# Variants of a minibinder against toxin YoeB

The target is the bacterial toxin YoeB.

Target sequence: MMEIKELRDDLKLYLKKHNLLKKYNKAKGLFENNPLHPSLNTEILEPKHRLIYSFRIDIQYRAIFLYIDDNEIEIIAITNHYK

Starting binder sequence: SSEELAKELAESVEELKDKPIIIMFAYVGYLVGRLKEEAQASGKASVNVSEVVEKLYYVTKDIYEKKGKDNEDVNDIFAFLEKSYKEIKEAISQ

This is the structural model for those sequences.
């Protein structure tokens, strides 16, 4: 089972600012149960060798993350403009 | 180690400066956060690490001021980076 590391304080504030707390918690639960859940649209980002990934929080927002252990990820940004 | 993280930080800034700016700042923010944790846990780092961190702070700030200031998401990350650079320097100078 996958675990998401507790968010940095700045990311917690970001979620509150954009009214994303409930949506994030739902996406977190889906991810921790199955990182490949279709609604997450989990993607690897360029450059691929850096192993930077994203998953969808909602239609507008994505979490950018890294695997920090075999079963643990860290969210490193939340954004609606990652391209 | 702090030295390995500082090296990876320098390499990632160079490689990611041509990618979408949120990607660069997200990854750099992660590495700086890890470097802070290492510096605070060990209570030591070399003079070389301090010099690399300071140089990279100014490079990152220059990129932010030129390309990142108009991006709300990048603004929050840069504020975190700025605070973290100060904390790293404090941990190293103990």
């Amino acid at each position: 089972m996958m675990e998401i590391k507790e968010l940095r304080d700045d990311l917690k504030l970001y979620l509150k600012k954009h009214n994303l707390l409930k949506k994030y918690n739902k996406a977190k639960g889906l991810f921790e149960n199955n990182p490949l859940h279709p609604s997450l649209n989990t993607e690897i980002l360029e450059p691929k060798h850096r192993l930077i990934y994203s998953f969808r929080i909602d239609i507008q927002y994505r979490a950018i993350f890294l695997y920090i252990d075999d079963n643990e990820i860290e969210i490193i940004a939340i954004t609606n403009h990652y391209k | 180690s702090s030295e390995e993280l500082a090296k990876e930080l320098a390499e990632s800034v160079e490689e990611l400066k041509d990618k979408p700016i949120i990607i660069m700042f997200a990854y750099v923010g992660y590495l700086v956060g890890r470097l802070k944790e290492e510096a605070q846990a060990s209570g030591k780092a070399s003079v070389n690490v301090s010099e690399v961190v300071e140089k990279l702070y100014y490079v990152t700030k220059d990129i932010y001021e030129k390309k990142g200031k108009d991006n709300e998401d990048v603004n929050d990350i840069f504020a975190f980076l700025e605070k973290s650079y100060k904390e790293i320097k404090e941990a190293i100078s103990q």

All structures and binding outcomes described here are computed predictions, not measurements.

## E8P

Proline replaces Glu8, a residue in the binder's first helix that forms a salt bridge with target Arg50. With this change, affinity for the target is predicted to decrease, so the starting design remains the running best.

Pro8 only grazes Arg50. Binder Ser12 gains a hydrogen bond to that arginine, but binder Tyr27 stops packing against it. Proline lacks the backbone hydrogen that a helix needs, so local distortion is a likely cause.

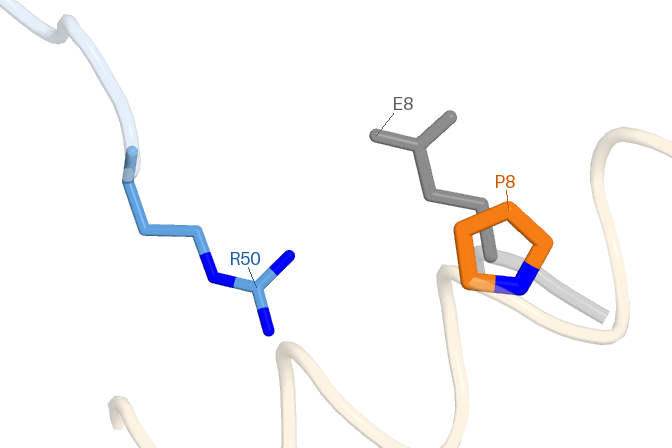
E8P beside target Arg50, with the old side chain in gray, the new one in orange and the target in blue. In every panel, a dashed line is a polar contact in that particular model; the description keeps to bonds found in a majority of the models.

## F80Y

Phe80, in the binder's fourth helix, rests against target Arg8 and here becomes tyrosine. Predicted binding improves over the running best, and F80Y is carried forward.

Tyr80 keeps the Arg8 contact and also reaches target Asp10. A ring tipped with a hydroxyl probably suits this charged patch better than a wholly nonpolar one.

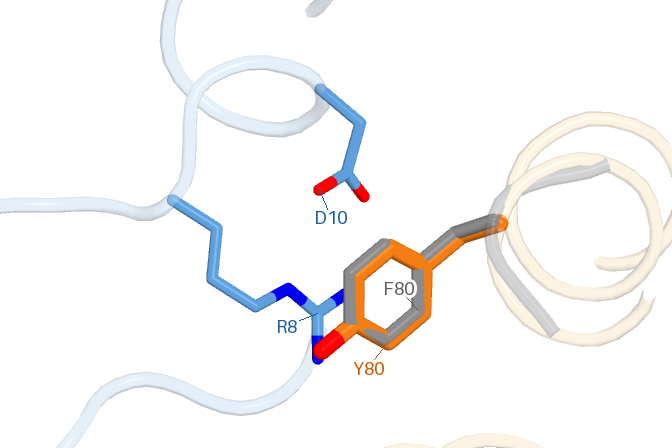
F80Y with target Arg8 and Asp10.

## E15D

Binder Glu15, in the first helix, packs against and hydrogen-bonds to target His49 while forming a salt bridge with target Arg50. For the binder carrying E15D, the modelled association is disfavored relative to the running best, and Glu15 stays.

Asp15 preserves both polar interactions but loses the packing on His49. Since the charge is unchanged, glutamate's extra methylene seems to matter.

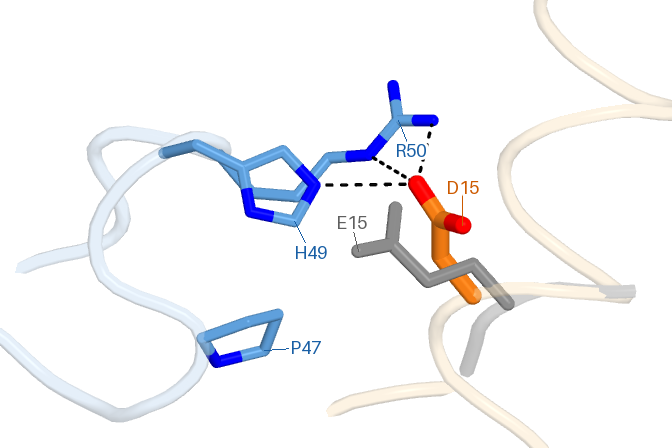
E15D with target Pro47, His49 and Arg50.

## E8T

Threonine replaces binder Glu8, a salt-bridge partner of target Arg50. Under E8T, predicted affinity holds about steady, and the change is not kept.

Thr8 hardly reaches Arg50, while binder Ile23 gains contact with target Leu45. The salt bridge appears dispensable, which suggests that the cost of E8P comes from proline itself.

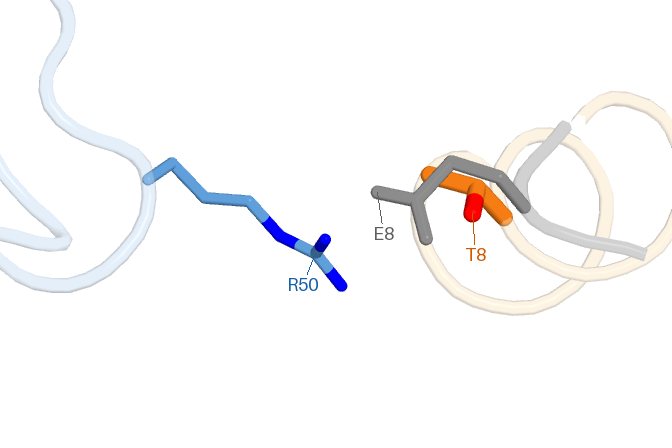
E8T beside target Arg50.

## Y27F/K67H/Y80F

Tyr27, in the binder's second helix, lies against target Arg50, Ile52 and Leu66. Binder Lys67 sits in a loop without lasting target contact, and binder Tyr80 touches target Arg8 and Asp10. Next to the running best, the Y27F/K67H/Y80F variant is predicted to bind worse and is set aside.

Phe27 keeps the same partners and His67 stays unengaged, but Phe80 loses Asp10. Reversing the favorable F80Y probably contributes, although the other changes are not tested separately.

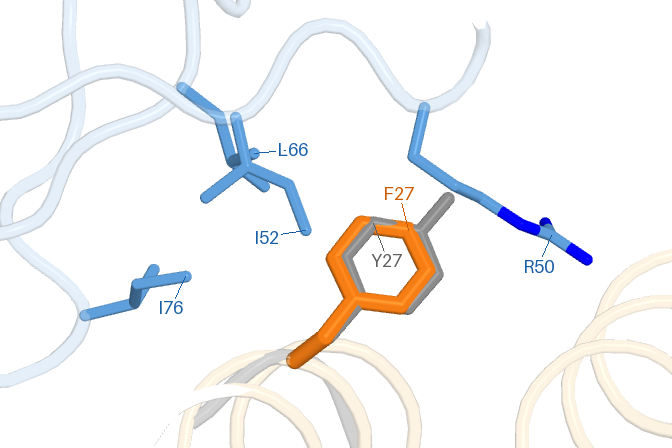
Y27F with target Arg50, Ile52, Leu66 and Ile76.

## P20W

Pro20, in the loop between the binder's first two helices, only brushes target Tyr82 and Lys83. In the presence of P20W, modelled binding appears greatly diminished, and proline is retained.

Trp20 packs against target Glu46, but binder Glu15 loses its polar links to target His49 and Arg50, and binder Leu16 leaves target Pro47. Proline may hold the loop in a shape that positions the first helix.

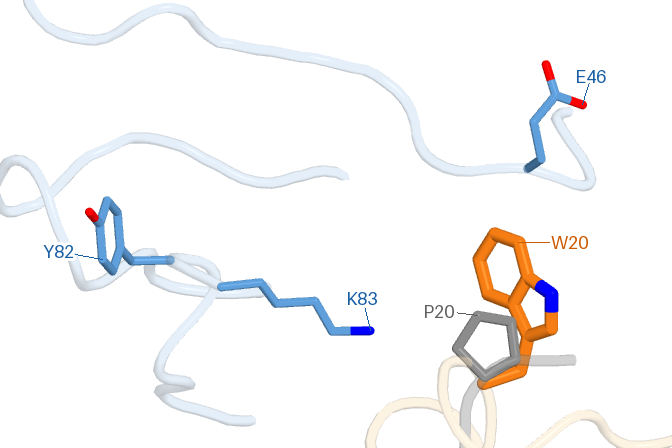
P20W with target Glu46, Tyr82 and Lys83.

## Y30N

Tyr30, in the binder's second helix, covers the target's strand residues Leu66, Ile68, Glu74 and Ile76. With asparagine in its place, affinity is expected to decrease, so Tyr30 stays.

Asn30 still touches Leu66 and Ile76 and forms a hydrogen bond to Glu74, but gives up Ile68. Binder Tyr80 also loses target Asp10. The new hydrogen bond apparently cannot replace a broad ring on this largely hydrophobic surface.

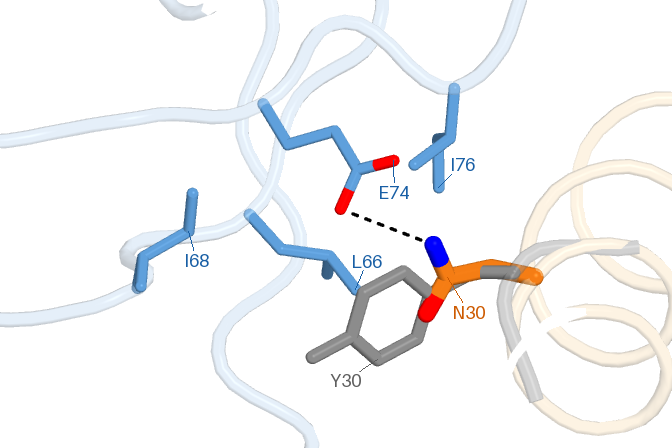
Y30N with target Leu66, Ile68, Glu74 and Ile76.

## P20Q

Glutamine replaces binder Pro20, the loop residue in faint contact with target Tyr82 and Lys83. Computed binding deteriorates sharply versus the running best, and the change is dropped.

Gln20 merely skims target Glu46 and Pro47. Binder Ile23 gains packing on target Leu45 and Ile52, but binder Glu15 and Leu16 lose the same interactions as with P20W. Similar losses from such different side chains point to proline's backbone constraint as the missing feature.

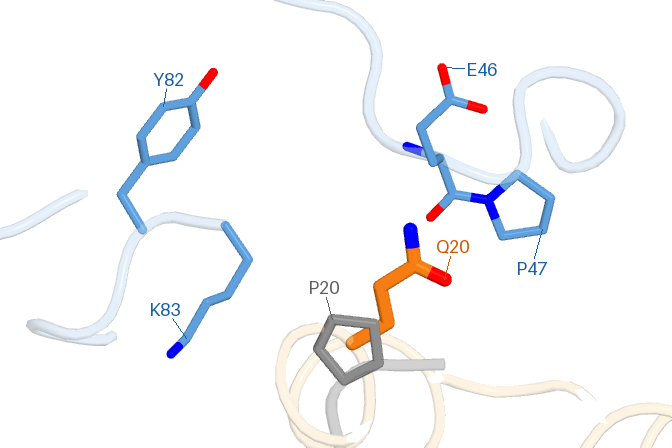
P20Q with target Glu46, Pro47, Tyr82 and Lys83.

## E15M/K19Y/D73L

Binder Glu15 engages target His49 and Arg50, and the binder's loop residue Lys19 leans on target Pro47. Asp73, in the binder's fourth helix, packs against and hydrogen-bonds to target Tyr14 and Thr79. For the binder carrying E15M/K19Y/D73L, predicted association is strongly disfavored relative to the running best, and none of the changes is kept.

Met15 touches His49 and Arg50 without the polar bonds, Tyr19 extends to target Arg50 and Ile52, and Leu73 retains only packing on Tyr14. Added packing probably fails to repay the lost polar interactions, though no single change can be blamed.

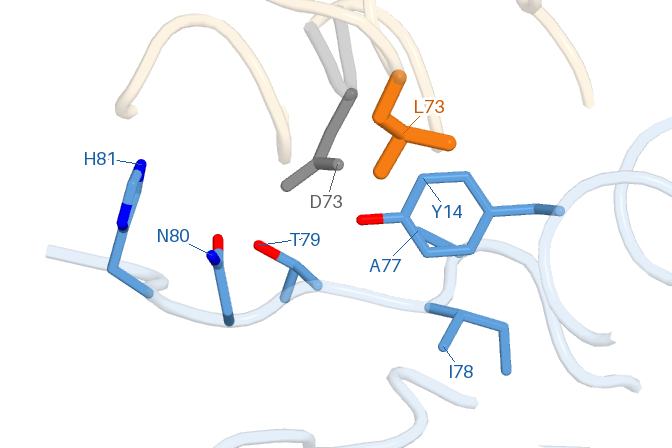
D73L with target Tyr14 and the stretch from Ala77 to His81.

## D73I

Isoleucine replaces binder Asp73, the hydrogen-bond partner of target Tyr14 and Thr79. Under D73I, computed affinity goes down steeply, so aspartate stays.

Ile73 packs against target Leu11 and Tyr14, but its side chain cannot form hydrogen bonds. Binder Ile22 also loses target Thr79, and binder Tyr80 loses target Arg8 and Asp10. This isolated change suggests that the carboxylate, by accepting bonds from the target's hydroxyls, anchors the surrounding interface.

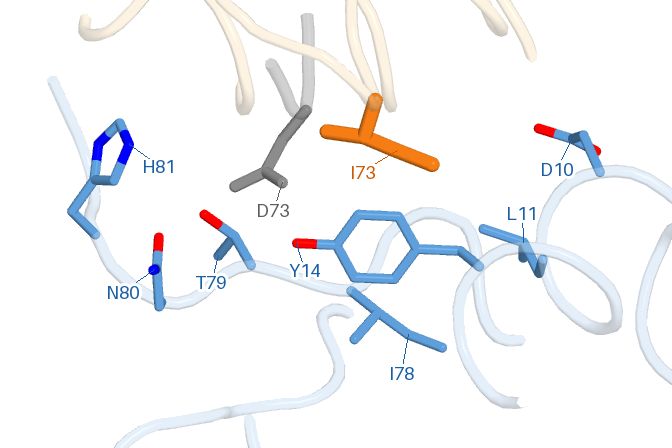
D73I with nearby target residues, including Leu11, Tyr14 and Thr79.

## Y27F/K67E/E72P

Binder Tyr27 contacts target Arg50, Ile52 and Leu66, while binder Lys67 has no stable target partner. Glu72, in the binder's fourth helix, forms a salt bridge with target Lys17. Next to the running best, the Y27F/K67E/E72P variant is modelled to bind worse and is not carried forward.

Phe27 preserves the ring's contacts, and neither Glu67 nor Pro72 engages the target. The lost salt bridge or a proline in the helix could be responsible, but the variant isolates neither.

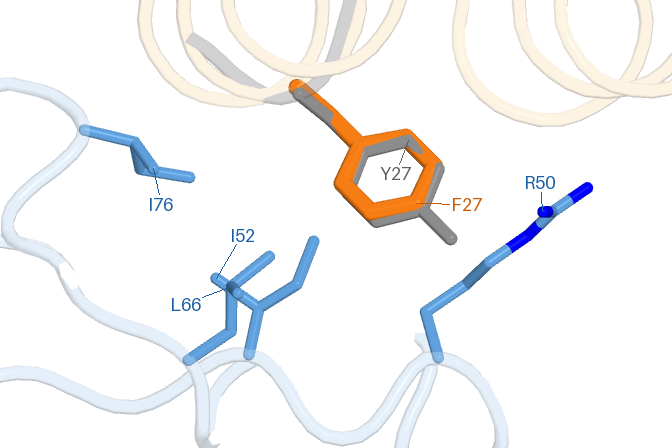
Y27F among target Arg50, Ile52, Leu66 and Ile76.

## S12A/L56A/A79E

Ser12, in the binder's first helix, just reaches target Arg50. Leu56 in its third helix and Ala79 in its fourth make no persistent target contact. In the presence of S12A/L56A/A79E, predicted binding appears enhanced, and all three changes join F80Y in the running best.

Ala12 remains marginal to Arg50, Ala56 and Glu79 find no steady partner, and binder Tyr30 loses target Ile68. These contacts do not explain the gain, and no one change can take the credit.

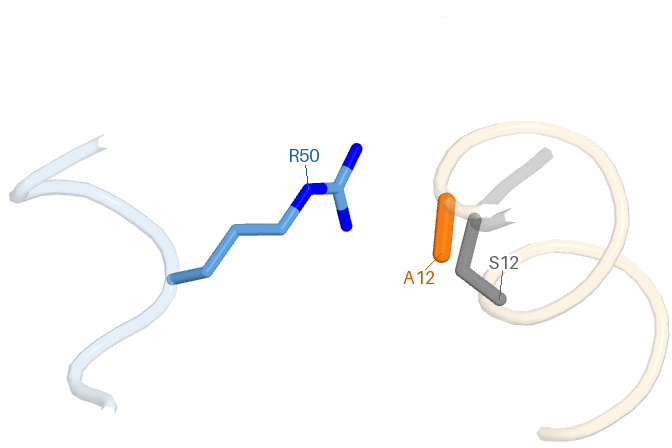
S12A beside target Arg50.

## E15D/D73E/Y80F

Binder Glu15 now contacts target Pro47 as well as His49 and Arg50. Binder Asp73 hydrogen-bonds to target Tyr14, Thr79, His81 and the backbone of Asn80, and binder Tyr80 rests on target Arg8. With E15D/D73E/Y80F, affinity is predicted to decrease, and the running best stands.

Asp15 keeps its polar bonds but loses its packing, Glu73 lets go of Asn80 and His81, and Phe80 has no steady contact. Binder Asp76 also loses a salt bridge to target Lys17. The result agrees with the earlier single changes at positions 15 and 80, leaving the share of D73E uncertain.

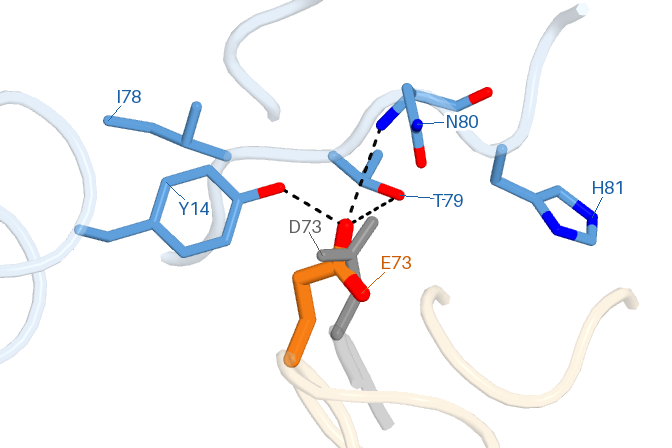
D73E with target Tyr14, Ile78, Thr79, Asn80 and His81.

## E11W/E15I/L16F

These changes all fall in the binder's first helix. Glu11 grazes target Arg50, Glu15 engages target Pro47, His49 and Arg50, and Leu16 lies against Pro47 and Arg50. Predicted binding deteriorates greatly versus the running best, and the variant is set aside.

Trp11 packs against Arg50 and Phe16 adds target Ile52, but Ile15 holds none of the glutamate's contacts. Hydrophobic bulk seems a poor substitute for polar pairing here, although the individual effects cannot be separated.

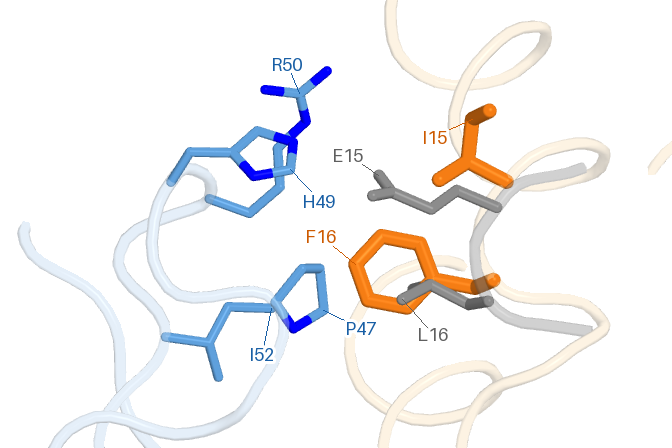
L16F and E15I with target Pro47, His49, Arg50 and Ile52.

## Y27L

Leucine replaces binder Tyr27, whose ring meets target Arg50, Ile52 and Leu66. For the binder carrying Y27L, computed association is roughly on par with the running best, which keeps tyrosine.

Leu27 touches only Ile52, and binder Lys19 slips off target Pro47. The ring's wider reach apparently adds little, so a smaller hydrophobic side chain may suffice.

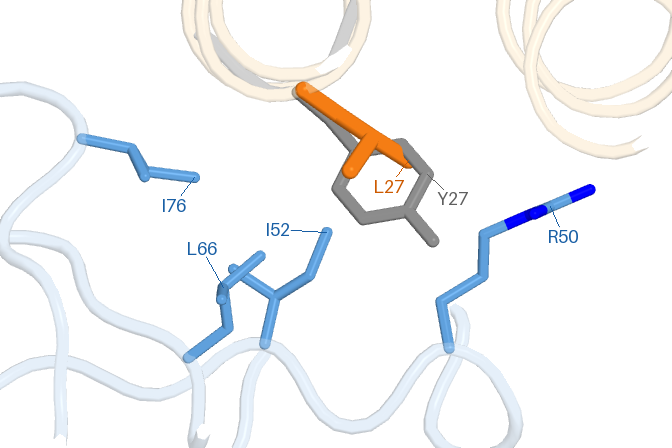
Y27L with target Arg50, Ile52, Leu66 and Ile76.

## E8T

Binder Glu8, still paired with target Arg50, again becomes threonine, this time in a binder that also carries S12A/L56A/A79E. Under E8T, predicted affinity goes up, and the change is carried forward.

Thr8 makes little contact with Arg50, but binder Glu11, a helical turn away, now forms a salt bridge to it. This handover is not seen in the earlier E8T variant and may explain why the same change fares differently.

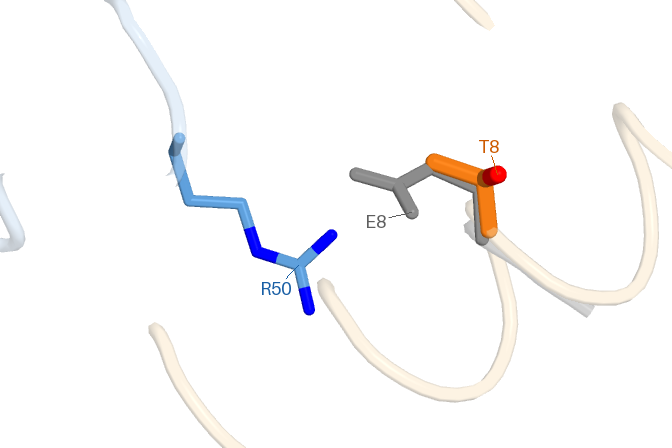
E8T next to target Arg50.

## Y27F/V47E/K67E

Binder Tyr27 sits against target Arg50, Ile52 and Leu66. Binder Val47, in the third helix, and Lys67, in a loop, lack steady target contacts. Next to the running best, the Y27F/V47E/K67E variant is predicted to bind about equally well and is not adopted.

Phe27 keeps the same partners, and neither new glutamate engages the target. The Tyr27 hydroxyl therefore seems unnecessary. Tolerance of Y27F and K67E here also points toward E72P in the earlier Y27F/K67E/E72P loss, although the backgrounds differ.

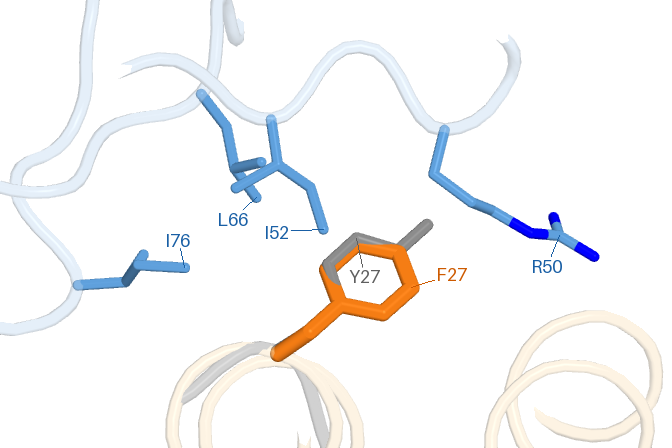
Y27F facing target Arg50, Ile52, Leu66 and Ile76.

## The final design

The best design overall carries E8T/S12A/L56A/A79E/F80Y. It is predicted to bind far better than the starting design, and its interface is modelled with confidence.

Final binder sequence: SSEELAKTLAEAVEELKDKPIIIMFAYVGYLVGRLKEEAQASGKASVNVSEVVEKAYYVTKDIYEKKGKDNEDVNDIFEYLEKSYKEIKEAISQ

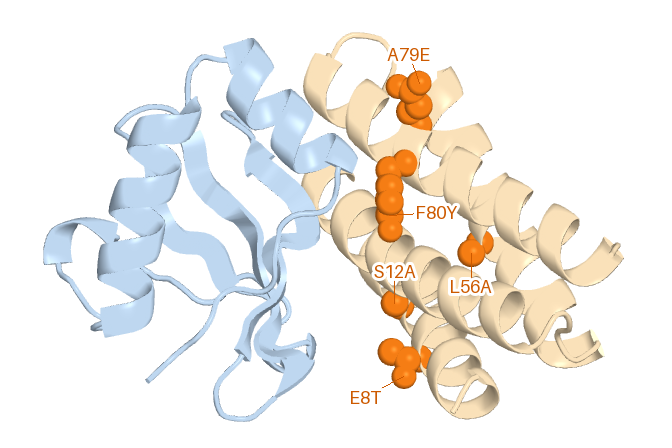
The final complex, with the target in pale blue, the binder in pale orange and the side chains that differ from the start as orange spheres.

## What YoeB wants from a binder

The predictions favor well-placed acidic anchors. Binder position 73 suits aspartate, which hydrogen-bonds to target Tyr14, Thr79 and the Asn80 backbone. Position 15 suits glutamate, long enough to pack against target His49 while pairing with Arg50. The best design also meets that arginine with Glu11, leaving threonine at position 8.

The favored packing comes from binder Tyr30 on the target's strands and binder Tyr80 against target Arg8 and Asp10. Binder position 27 is more permissive, accepting leucine and apparently phenylalanine. Binder Pro20 is favored despite its scant contact, probably because it positions the first helix.

The predictions argue against replacing that proline, putting proline into helices, shortening Glu15, trading Tyr30 for a small polar residue, or exchanging the acidic anchors for hydrophobic side chains.